User: The target is a polyhydroxyalkanoic acid system protein from a Planctomycetota bacterium, possibly just one domain of it.

Target sequence: MAKVPLDGLRIEVPHAASSAEVAGRLEAFAQDMAQNKFREWGVSIVRHGETHLQLAGRRDGTHFDAEVRAEDRRAVVSLTGSIELSRLKLTLAGGVQGVRRRVEDELAATLREHLA

Starting binder, an 80-residue minibinder: SSSRRRPKTRREVMYEAAINAILLQSPNSPEEALAFLRAFYRLLRSYVRYLRSRGRRPSPHILAGMRGARRLIRELERRR

Structure prediction before any mutation:
């Protein structure tokens, strides 16, 4: 098994709504994911004020922490944590940077679609 | 950051989805591993050829995964 750090991954996604509305949408989306697709991850969701979320989850050897900030014209997501995967899969993903890029791309695509 | 890259075409999305689906599989024997690696390598090679035919540059991690798969295939073939 190998571990890939998520630390330093940062996603910026534009929005055209208010910061409070965006944070609310993202909170609702995170709650839905936590109860359905990611229910085995024990996701915690904490909202700080109107524009800031903190999420955390863990499954097996993988864990993450995500800070979400709804700014005036963009939402910013900052990740920490670690992904555990087999050395075979690490090689096929293109190494550490390949795994990080795939996470970044998938998260950004999902958020763009949801905030569109 | 990297989220500013050009949107993927429908075919690029399909290729990436297929690659990710293969990465979720877990081969259970050396024979399955070799077959799995060959299928993965062929899919990546097809994707790289498609991108180049459209004047696109494959991402470094795609090329690294292709090289890694090729190396592992050669290693497994040599041990048989």
């Amino acid at each position: 098994m190998a571990k890939v750090p998520l630390d330093g991954l940062r996603i910026e996604v534009p929005h055209a709504a208010s910061s409070a509305e965006v944070a609310g949408r993202l909170e609702a989306f995170a709650q839905d994911m936590a109860q359905n697709k990611f229910r085995e991850w024990g996701v915690s969701i904490v909202r700080h004020g109107e524009t800031h979320l903190q999420l955390a989850g863990r499954r097996d050897g993988t864990h993450f922490d995500a800070e979400v900030r709804a700014e005036d014209r963009r939402a910013v997501v900052s990740l920490t944590g670690s992904i555990e995967l087999s050395r075979l899969k690490l090689t096929l993903a293109g190494g550490v940077q390949g795994v990080r890029r795939r996470v970044e791309d998938e998260l950004a695509a999902t958020l763009r679609e949801h905030l569109a | 950051s990297s989220s500013r890259r050009r949107p993927k075409t429908r075919r690029e999305v399909m290729y990436e989805a297929a690659i990710n689906a293969i990465l979720l599989q877990s081969p259970n024997s050396p024979e399955e591993a070799l077959a799995f690696l060959r299928a993965f390598y062929r899919l990546l090679r097809s994707y790289v050829r498609y991108l180049r035919s459209r004047g696109r540059r494959p991402s470094p991690h795609i090329l690294a995964g292709m090289r890694g798969a090729r190396r592992l295939i050669r290693e497994l073939e040599r041990r048989r």

Where is the site?

Reply: It lies mainly on the target's helices, from Leu88 to Glu113, with nearby strands at its edge. All structures and binding outcomes here are computed, not measured. Each mutant is compared with the parent, the best design so far, and every substitution is in the binder.

User: Does changing glutamate 16 to lysine and leucine 23 to alanine make the association less stable?

Reply: Yes, far less stable in the prediction, with no reliable placement of the binder. In the parent's first helix, Glu16 has no steady partner, while Leu23 rests against the target's Leu92 and Arg102 and hydrogen-bonds to Lys89 through its backbone. Alanine would shrink that packing surface, but either substitution could be responsible.

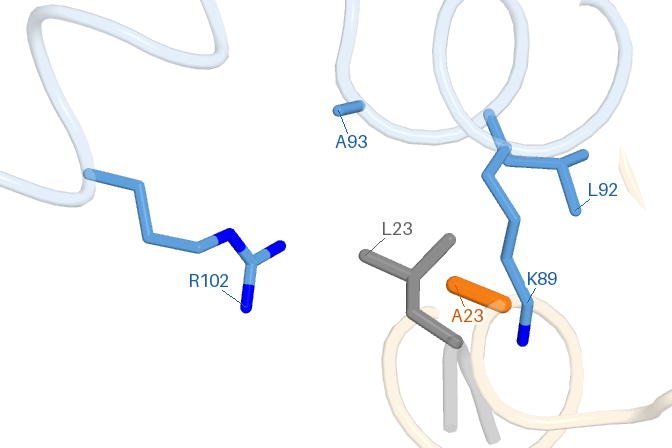
Leucine 23 to alanine near the target's Lys89, Leu92, Ala93 and Arg102, with the old side chain gray, the new one orange and target residues blue. Dashes in these pictures mark polar contacts in a single prediction; the discussion ignores those that don't recur across predictions.

User: Could glycine 68 to alanine weaken the interaction?

Reply: Unlikely; it is predicted to strengthen it, and this mutant becomes the parent. Gly68, in the third helix, grazes the target's Thr91, and alanine also brushes Leu92. Elsewhere, the binder's Lys8 settles against Asp105, Val13 meets Ala109, and Leu24 gains a backbone hydrogen bond to Lys89. Alanine may steady the helix while adding a little nonpolar surface.

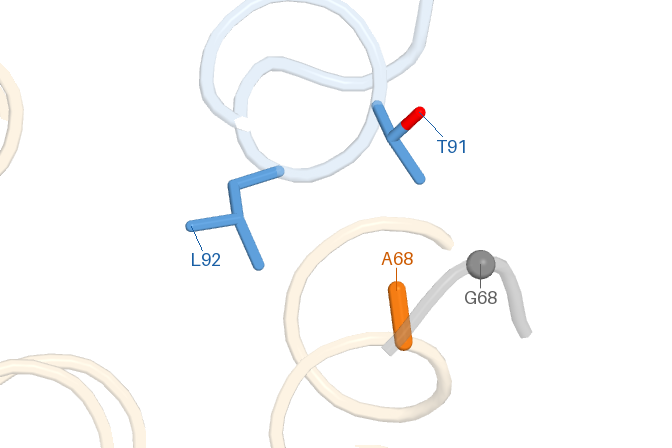
Glycine 68 to alanine beside the target's Thr91 and Leu92.

User: Would a mutant with alanine 64 to lysine and leucine 76 to alanine be preferred over the parent?

Reply: Yes, it is predicted to bind better, so both substitutions carry forward. Ala64, in the third helix, only skims the target's Gly94, whereas the longer lysine lies against it. Position 76 has no steady target contact either way. The added packing is a plausible cause, though neither change is tested alone.

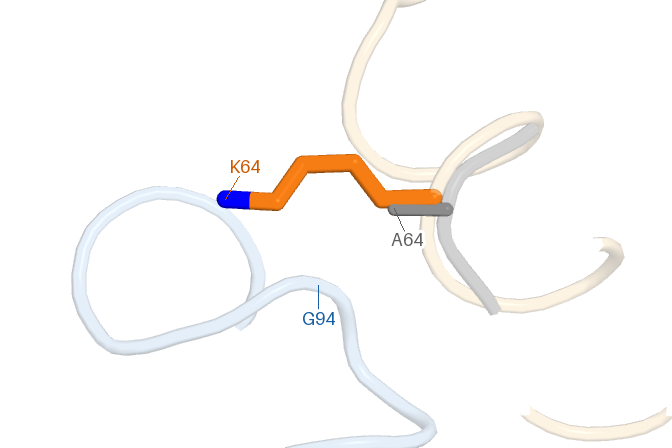
Alanine 64 to lysine beside the target's Gly94.

User: What's tyrosine 50 to leucine likely to do to binding?

Reply: Likely diminish it greatly. Neither side chain at this second-helix position makes steady contact with the target. The binder's His61 gains contact with Gly94, and Lys8 loses its packing against Asp105. These changes hardly explain so large a drop; tyrosine may support the binder's own fold.

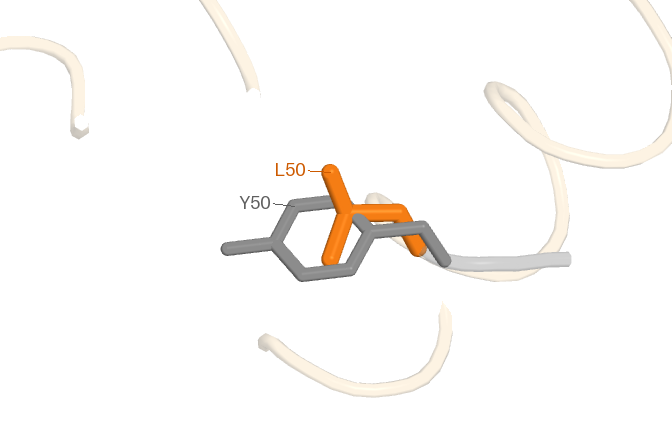
Tyrosine 50 to leucine, with the old binder laid onto the new pose and no target residue close enough to draw.

User: Do arginine 5 to glutamine and leucine 37 to methionine destabilize the complex?

Reply: Yes, severely, according to the prediction, which leaves the binding position uncertain. Arg5, in the binder's N-terminal loop, forms a salt bridge with the target's Glu104, despite lying near the positive Arg101. Leu37, in the second helix, sits against Leu92. Glutamine removes the charge and methionine reshapes a hydrophobic contact, so either could matter.

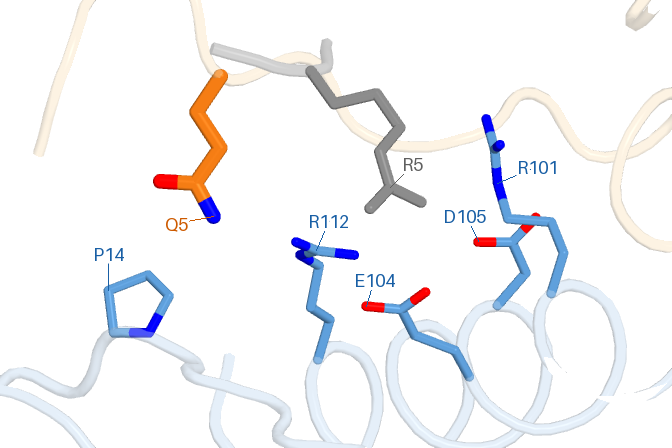
Arginine 5 to glutamine, laid onto the parent's pose, near the target's Arg101, Glu104 and Asp105.

User: Could isoleucine 22 to valine with phenylalanine 40 to leucine weaken the interaction?

Reply: Yes, it likely weakens it a great deal, and no dependable complex emerges. Ile22, in the first helix, has no steady target contact, while Phe40, in the second, presses on the target's Leu92. That points toward position 40, but the pair cannot settle it.

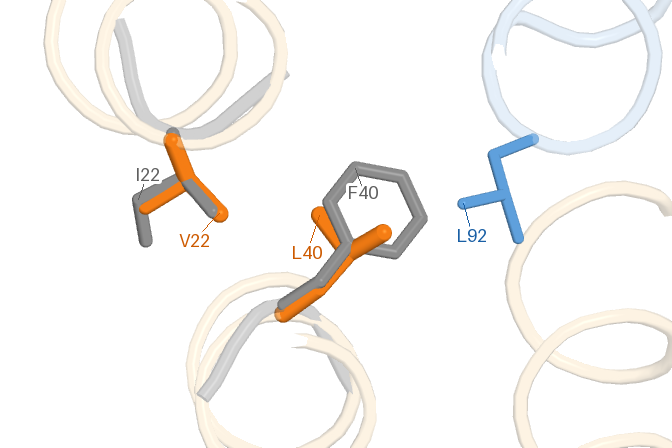
Phenylalanine 40 to leucine and isoleucine 22 to valine, laid onto the parent's pose, with the target's Leu92.

User: Would phenylalanine 40 to leucine alone be preferred over the parent?

Reply: No, the parent is predicted to bind far better. This substitution is enough to leave the docking uncertain. Leucine is hydrophobic too, so the inference is that covering the target's Leu92 properly depends on phenylalanine's larger, flat ring.

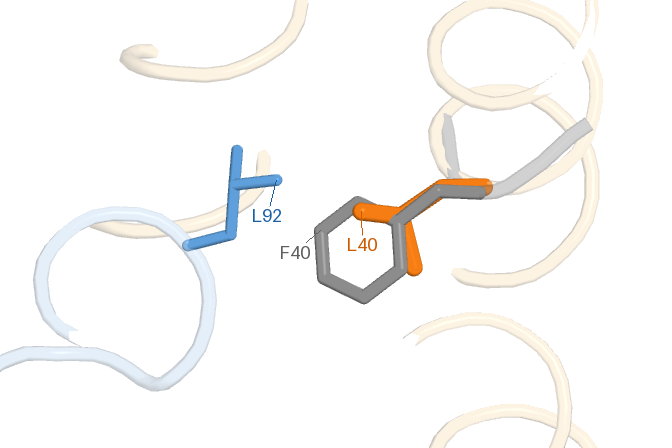
Phenylalanine 40 to leucine, laid onto the parent's pose, beside the target's Leu92.

User: What's lysine 8 to isoleucine likely to do?

Reply: Likely diminish binding. Lys8, in the N-terminal loop, both lies against the target's Asp105 and forms a salt bridge with it; isoleucine does neither. The binder's Glu16 and Ile19 pick up contacts with Arg102, but Val13 leaves Ala109 and Leu23 leaves Leu92. A short, branched side chain may be unable to hold this loop against the target.

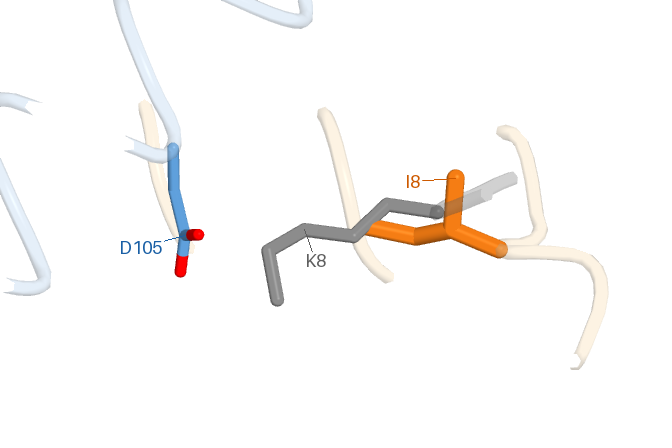
Lysine 8 to isoleucine near the target's Asp105.

User: Does glutamate 16 to isoleucine make the association less stable?

Reply: Yes, the predicted association is much less stable, with no settled binding mode. In the current parent, Glu16 sits near the target's Asp105, an apparently repulsive pairing, so the contacts don't explain the loss. Glutamate may help the binder's own structure.

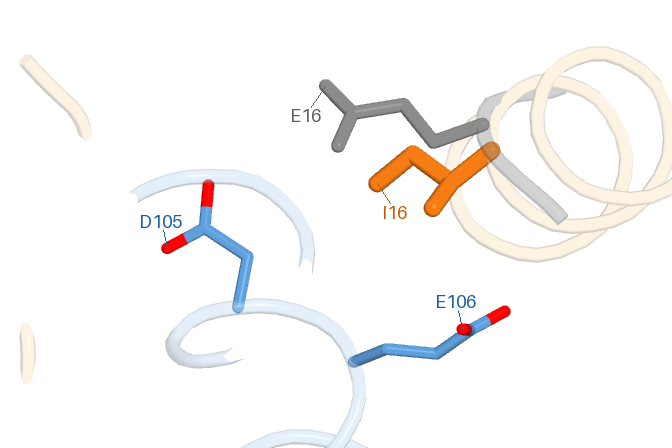
Glutamate 16 to isoleucine, laid onto the parent's pose, near the target's Asp105 and Glu106.

User: Could phenylalanine 40 to histidine with alanine 69 to methionine weaken the interaction?

Reply: Yes, it likely weakens it sharply. His40 loses phenylalanine's contact with the target's Leu92. In the third helix, Ala69 just brushes Leu92, while methionine reaches both Leu88 and Leu92. The binder shifts, losing Lys8's hold on Asp105 and Val13's on Ala109. Histidine's polarity or methionine's bulk could be the cause.

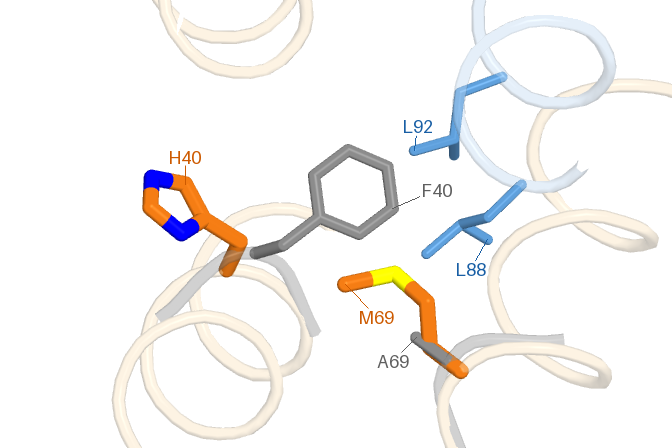
Alanine 69 to methionine and phenylalanine 40 to histidine, with the old binder laid onto the new pose, near the target's Leu88 and Leu92.

User: Would arginine 4 to glycine with phenylalanine 40 to leucine be preferred over the parent?

Reply: No, the parent is expected to bind much better, and the mutant cannot be placed with confidence. Arg4, in the N-terminal loop, has no steady target partner in this parent. Replacing the ring that meets the target's Leu92 is already enough for such a drop, so little can be learned about glycine.

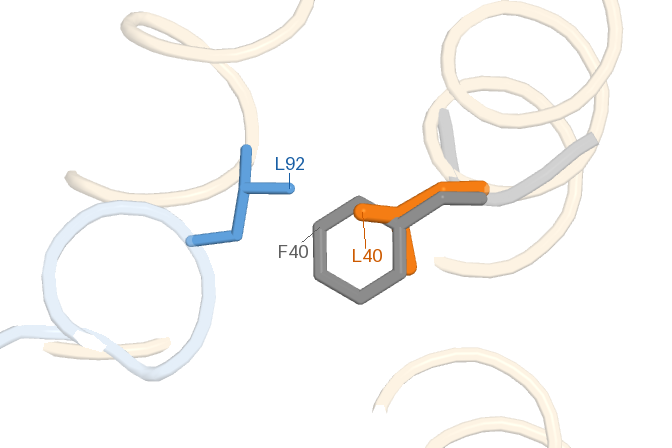
Phenylalanine 40 to leucine, laid onto the parent's pose, next to the target's Leu92.

User: What are alanine 17 to leucine and methionine 66 to leucine likely to do?

Reply: Likely nothing much to binding, so the parent stays. Ala17, in the first helix, grazes the target's Glu106, and leucine makes fuller contact. Position 66, in the third helix, has no steady target contact in either form. Nonpolar bulk against a charged carboxylate may simply offer little.

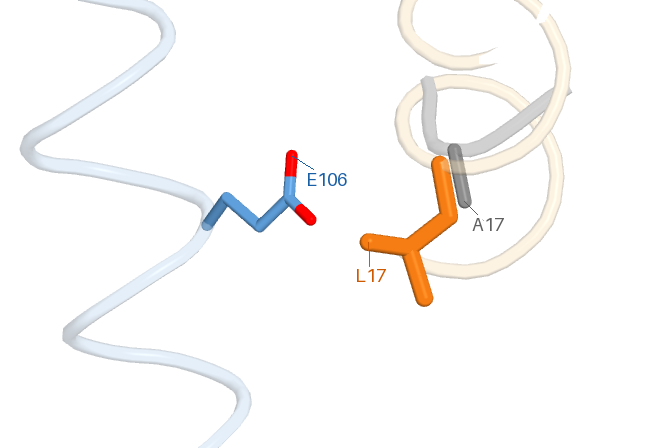
Alanine 17 to leucine beside the target's Glu106.

User: Do glutamate 16 to arginine and leucine 72 to threonine make the association less stable?

Reply: Yes, the computed stability falls steeply, and the binder's position becomes unclear. Arginine might seem a better neighbor than glutamate for the target's Asp105, yet every mutant replacing Glu16 fares badly. Threonine also puts a smaller, polar group where Leu72, in the third helix, lightly meets the target's Leu88 and Leu92. The effects can't be separated.

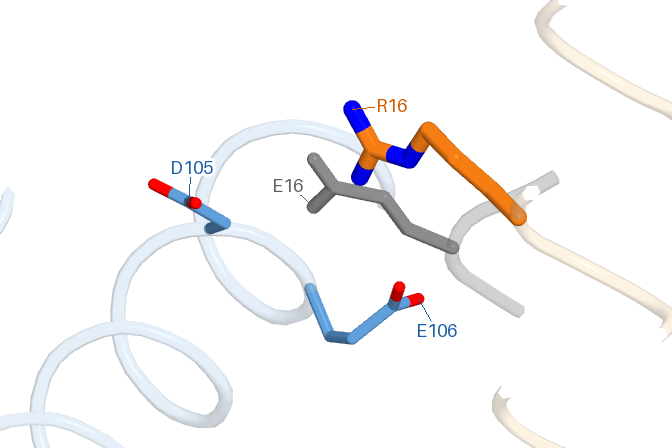
Glutamate 16 to arginine near the target's Asp105 and Glu106.

User: Could lysine 8 to glutamate with glycine 65 to glutamine weaken the interaction?

Reply: Yes, it likely weakens it drastically, leaving no trustworthy arrangement. Glutamate would face the target's Asp105 with a like charge in place of a salt bridge. Gly65, in the third helix, lies just against the target's Thr91 and Leu92, where glutamine may not fit. Repulsion and crowding are both plausible.

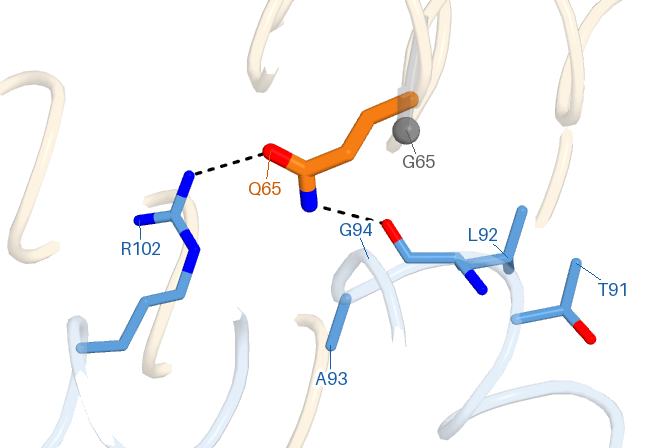
Glycine 65 to glutamine near the target's Thr91, Leu92, Ala93, Gly94 and Arg102.

User: Would arginine 5 to glutamine with serine 26 to arginine be preferred over the parent?

Reply: No, the parent is predicted to bind far better, and the mutant's docking is unresolved. Gln5 again cannot form the salt bridge to the target's Glu104. Ser26, in a loop, skims the target's Lys89, so arginine could bring positive charges together. Both Gln5 mutants do poorly, but each carries another substitution.

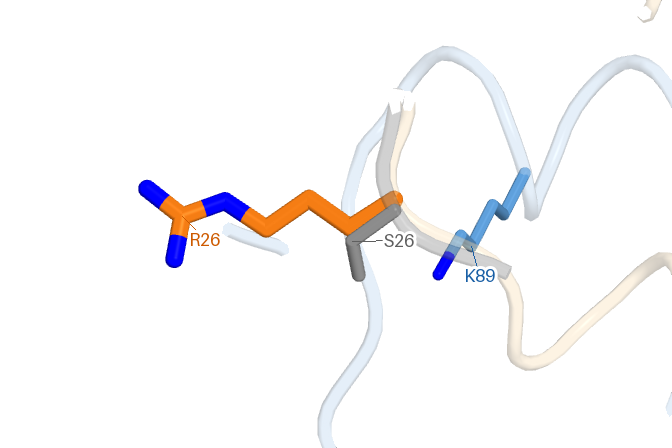
Serine 26 to arginine, laid onto the parent's pose, near the target's Lys89.

User: What's alanine 69 to serine likely to do?

Reply: Likely diminish binding greatly, with no well-defined complex. Ala69 makes only slight contact with the target's Leu92. Serine is similar in size, but its hydroxyl may be poorly tolerated beside that hydrophobic residue, and it is less favorable in a helix.

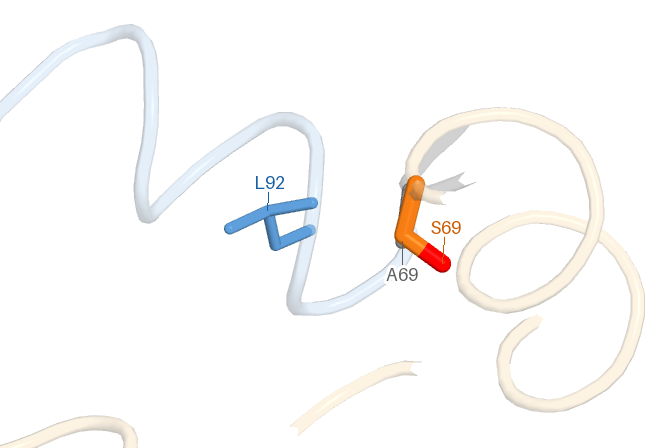
Alanine 69 to serine, laid onto the parent's pose, beside the target's Leu92.

User: Do lysine 8 to phenylalanine and alanine 17 to arginine make the association less stable?

Reply: No, it is predicted to become more stable, and this mutant is the new parent. Phe8 gives up the salt bridge to the target's Asp105 but, unlike isoleucine, stays against it. Where alanine only grazes Glu106, Arg17 forms salt bridges with the target's Glu106 and Glu113 and a hydrogen bond to Thr110. The binder's Arg4 also pairs with Glu12, though near the positive Arg74. Arg17's match to this acidic patch is the likeliest explanation, but neither substitution is isolated.

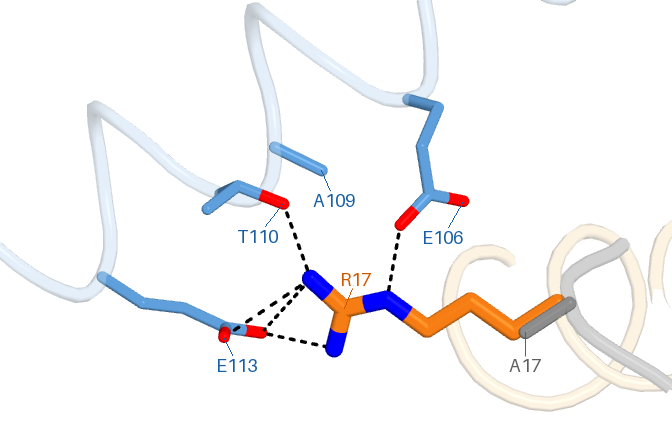
Alanine 17 to arginine near the target's Glu106, Ala109, Thr110 and Glu113.

User: Could arginine 4 to asparagine with phenylalanine 40 to leucine weaken the interaction?

Reply: Yes, it likely weakens it substantially. Asn4 loses the salt bridge to the target's Glu12. Leu40 still meets Leu92, but the binder shifts: despite new contacts from its first helix, Pro7, Phe8 and Val13 leave the target's Arg112, Asp105 and Ala109. Leu40 alone is damaging in an earlier parent, so asparagine's share is unclear.

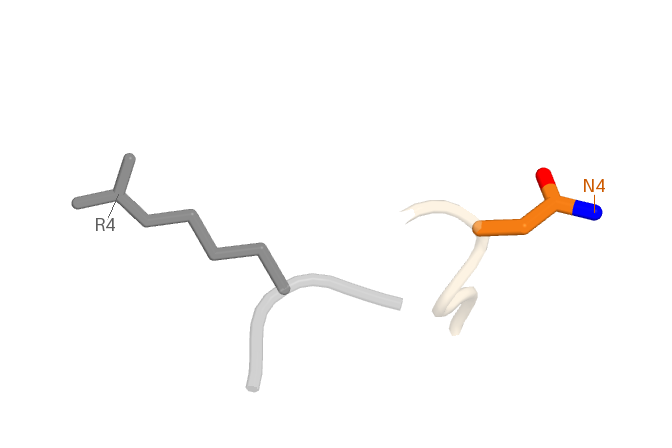
Arginine 4 to asparagine, with the old binder laid onto the new pose and no target residue close enough to draw.

User: Would proline 7 to aspartate be preferred over the parent?

Reply: No, the parent is predicted to bind better. Pro7 rests against the target's Arg112, and aspartate makes no steady contact despite its complementary charge. The binder's Arg4 also loses its salt bridge to Glu12, suggesting that proline's rigidity helps position the loop.

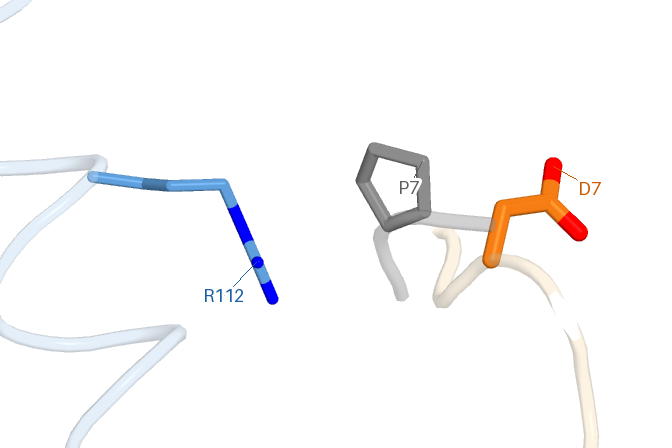
Proline 7 to aspartate near the target's Arg112.

User: Which design is best overall?

Reply: The current parent, which carries lysine 8 to phenylalanine, alanine 17 to arginine, alanine 64 to lysine, glycine 68 to alanine and leucine 76 to alanine. It is predicted to bind far better than the starting binder, with a confidently modelled interface.

Final sequence: SSSRRRPFTRREVMYERAINAILLQSPNSPEEALAFLRAFYRLLRSYVRYLRSRGRRPSPHILKGMRAARRLIREAERRR

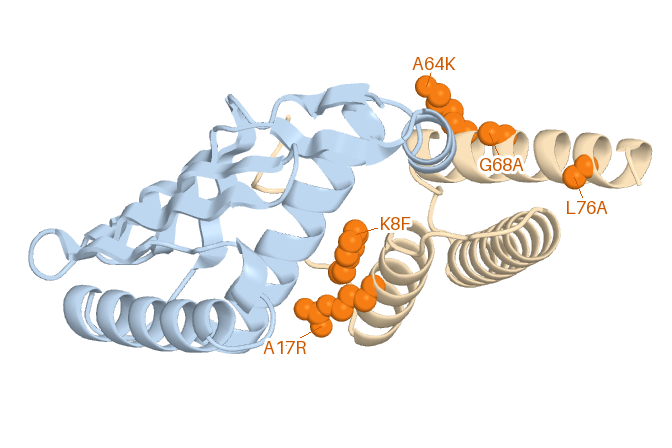
The whole final complex, with the target pale blue, the binder pale orange and side chains that differ from the start as orange spheres.

User: So what does this target want from a binder?

Reply: The predictions favor a hydrophobic cluster around the target's Leu92, built from the binder's Leu23, Phe36, Leu37 and Phe40, with the clearest evidence for the ring at 40. Nearby, they favor alanine at 68 and 69, and probably glycine at 65 and lysine at 64, against the target's Gly94.

Along the target's charged helix, they favor long, positive side chains: Arg17 facing Glu106 and Glu113, and Arg5 facing Glu104, although both are judged only from paired substitutions. The binder's Asn20 hydrogen-bonds to Arg102 and Val13 covers Ala109. In the N-terminal loop, Arg4 reaches Glu12, Pro7 meets Arg112, and position 8 seems to need a side chain that can lie against Asp105, as lysine and phenylalanine do.

The predictions argue against leucine at 40, serine at 69, isoleucine at 8 and aspartate at 7. They also favor keeping Glu16 and Tyr50, whose importance is not apparent from their contacts with the target.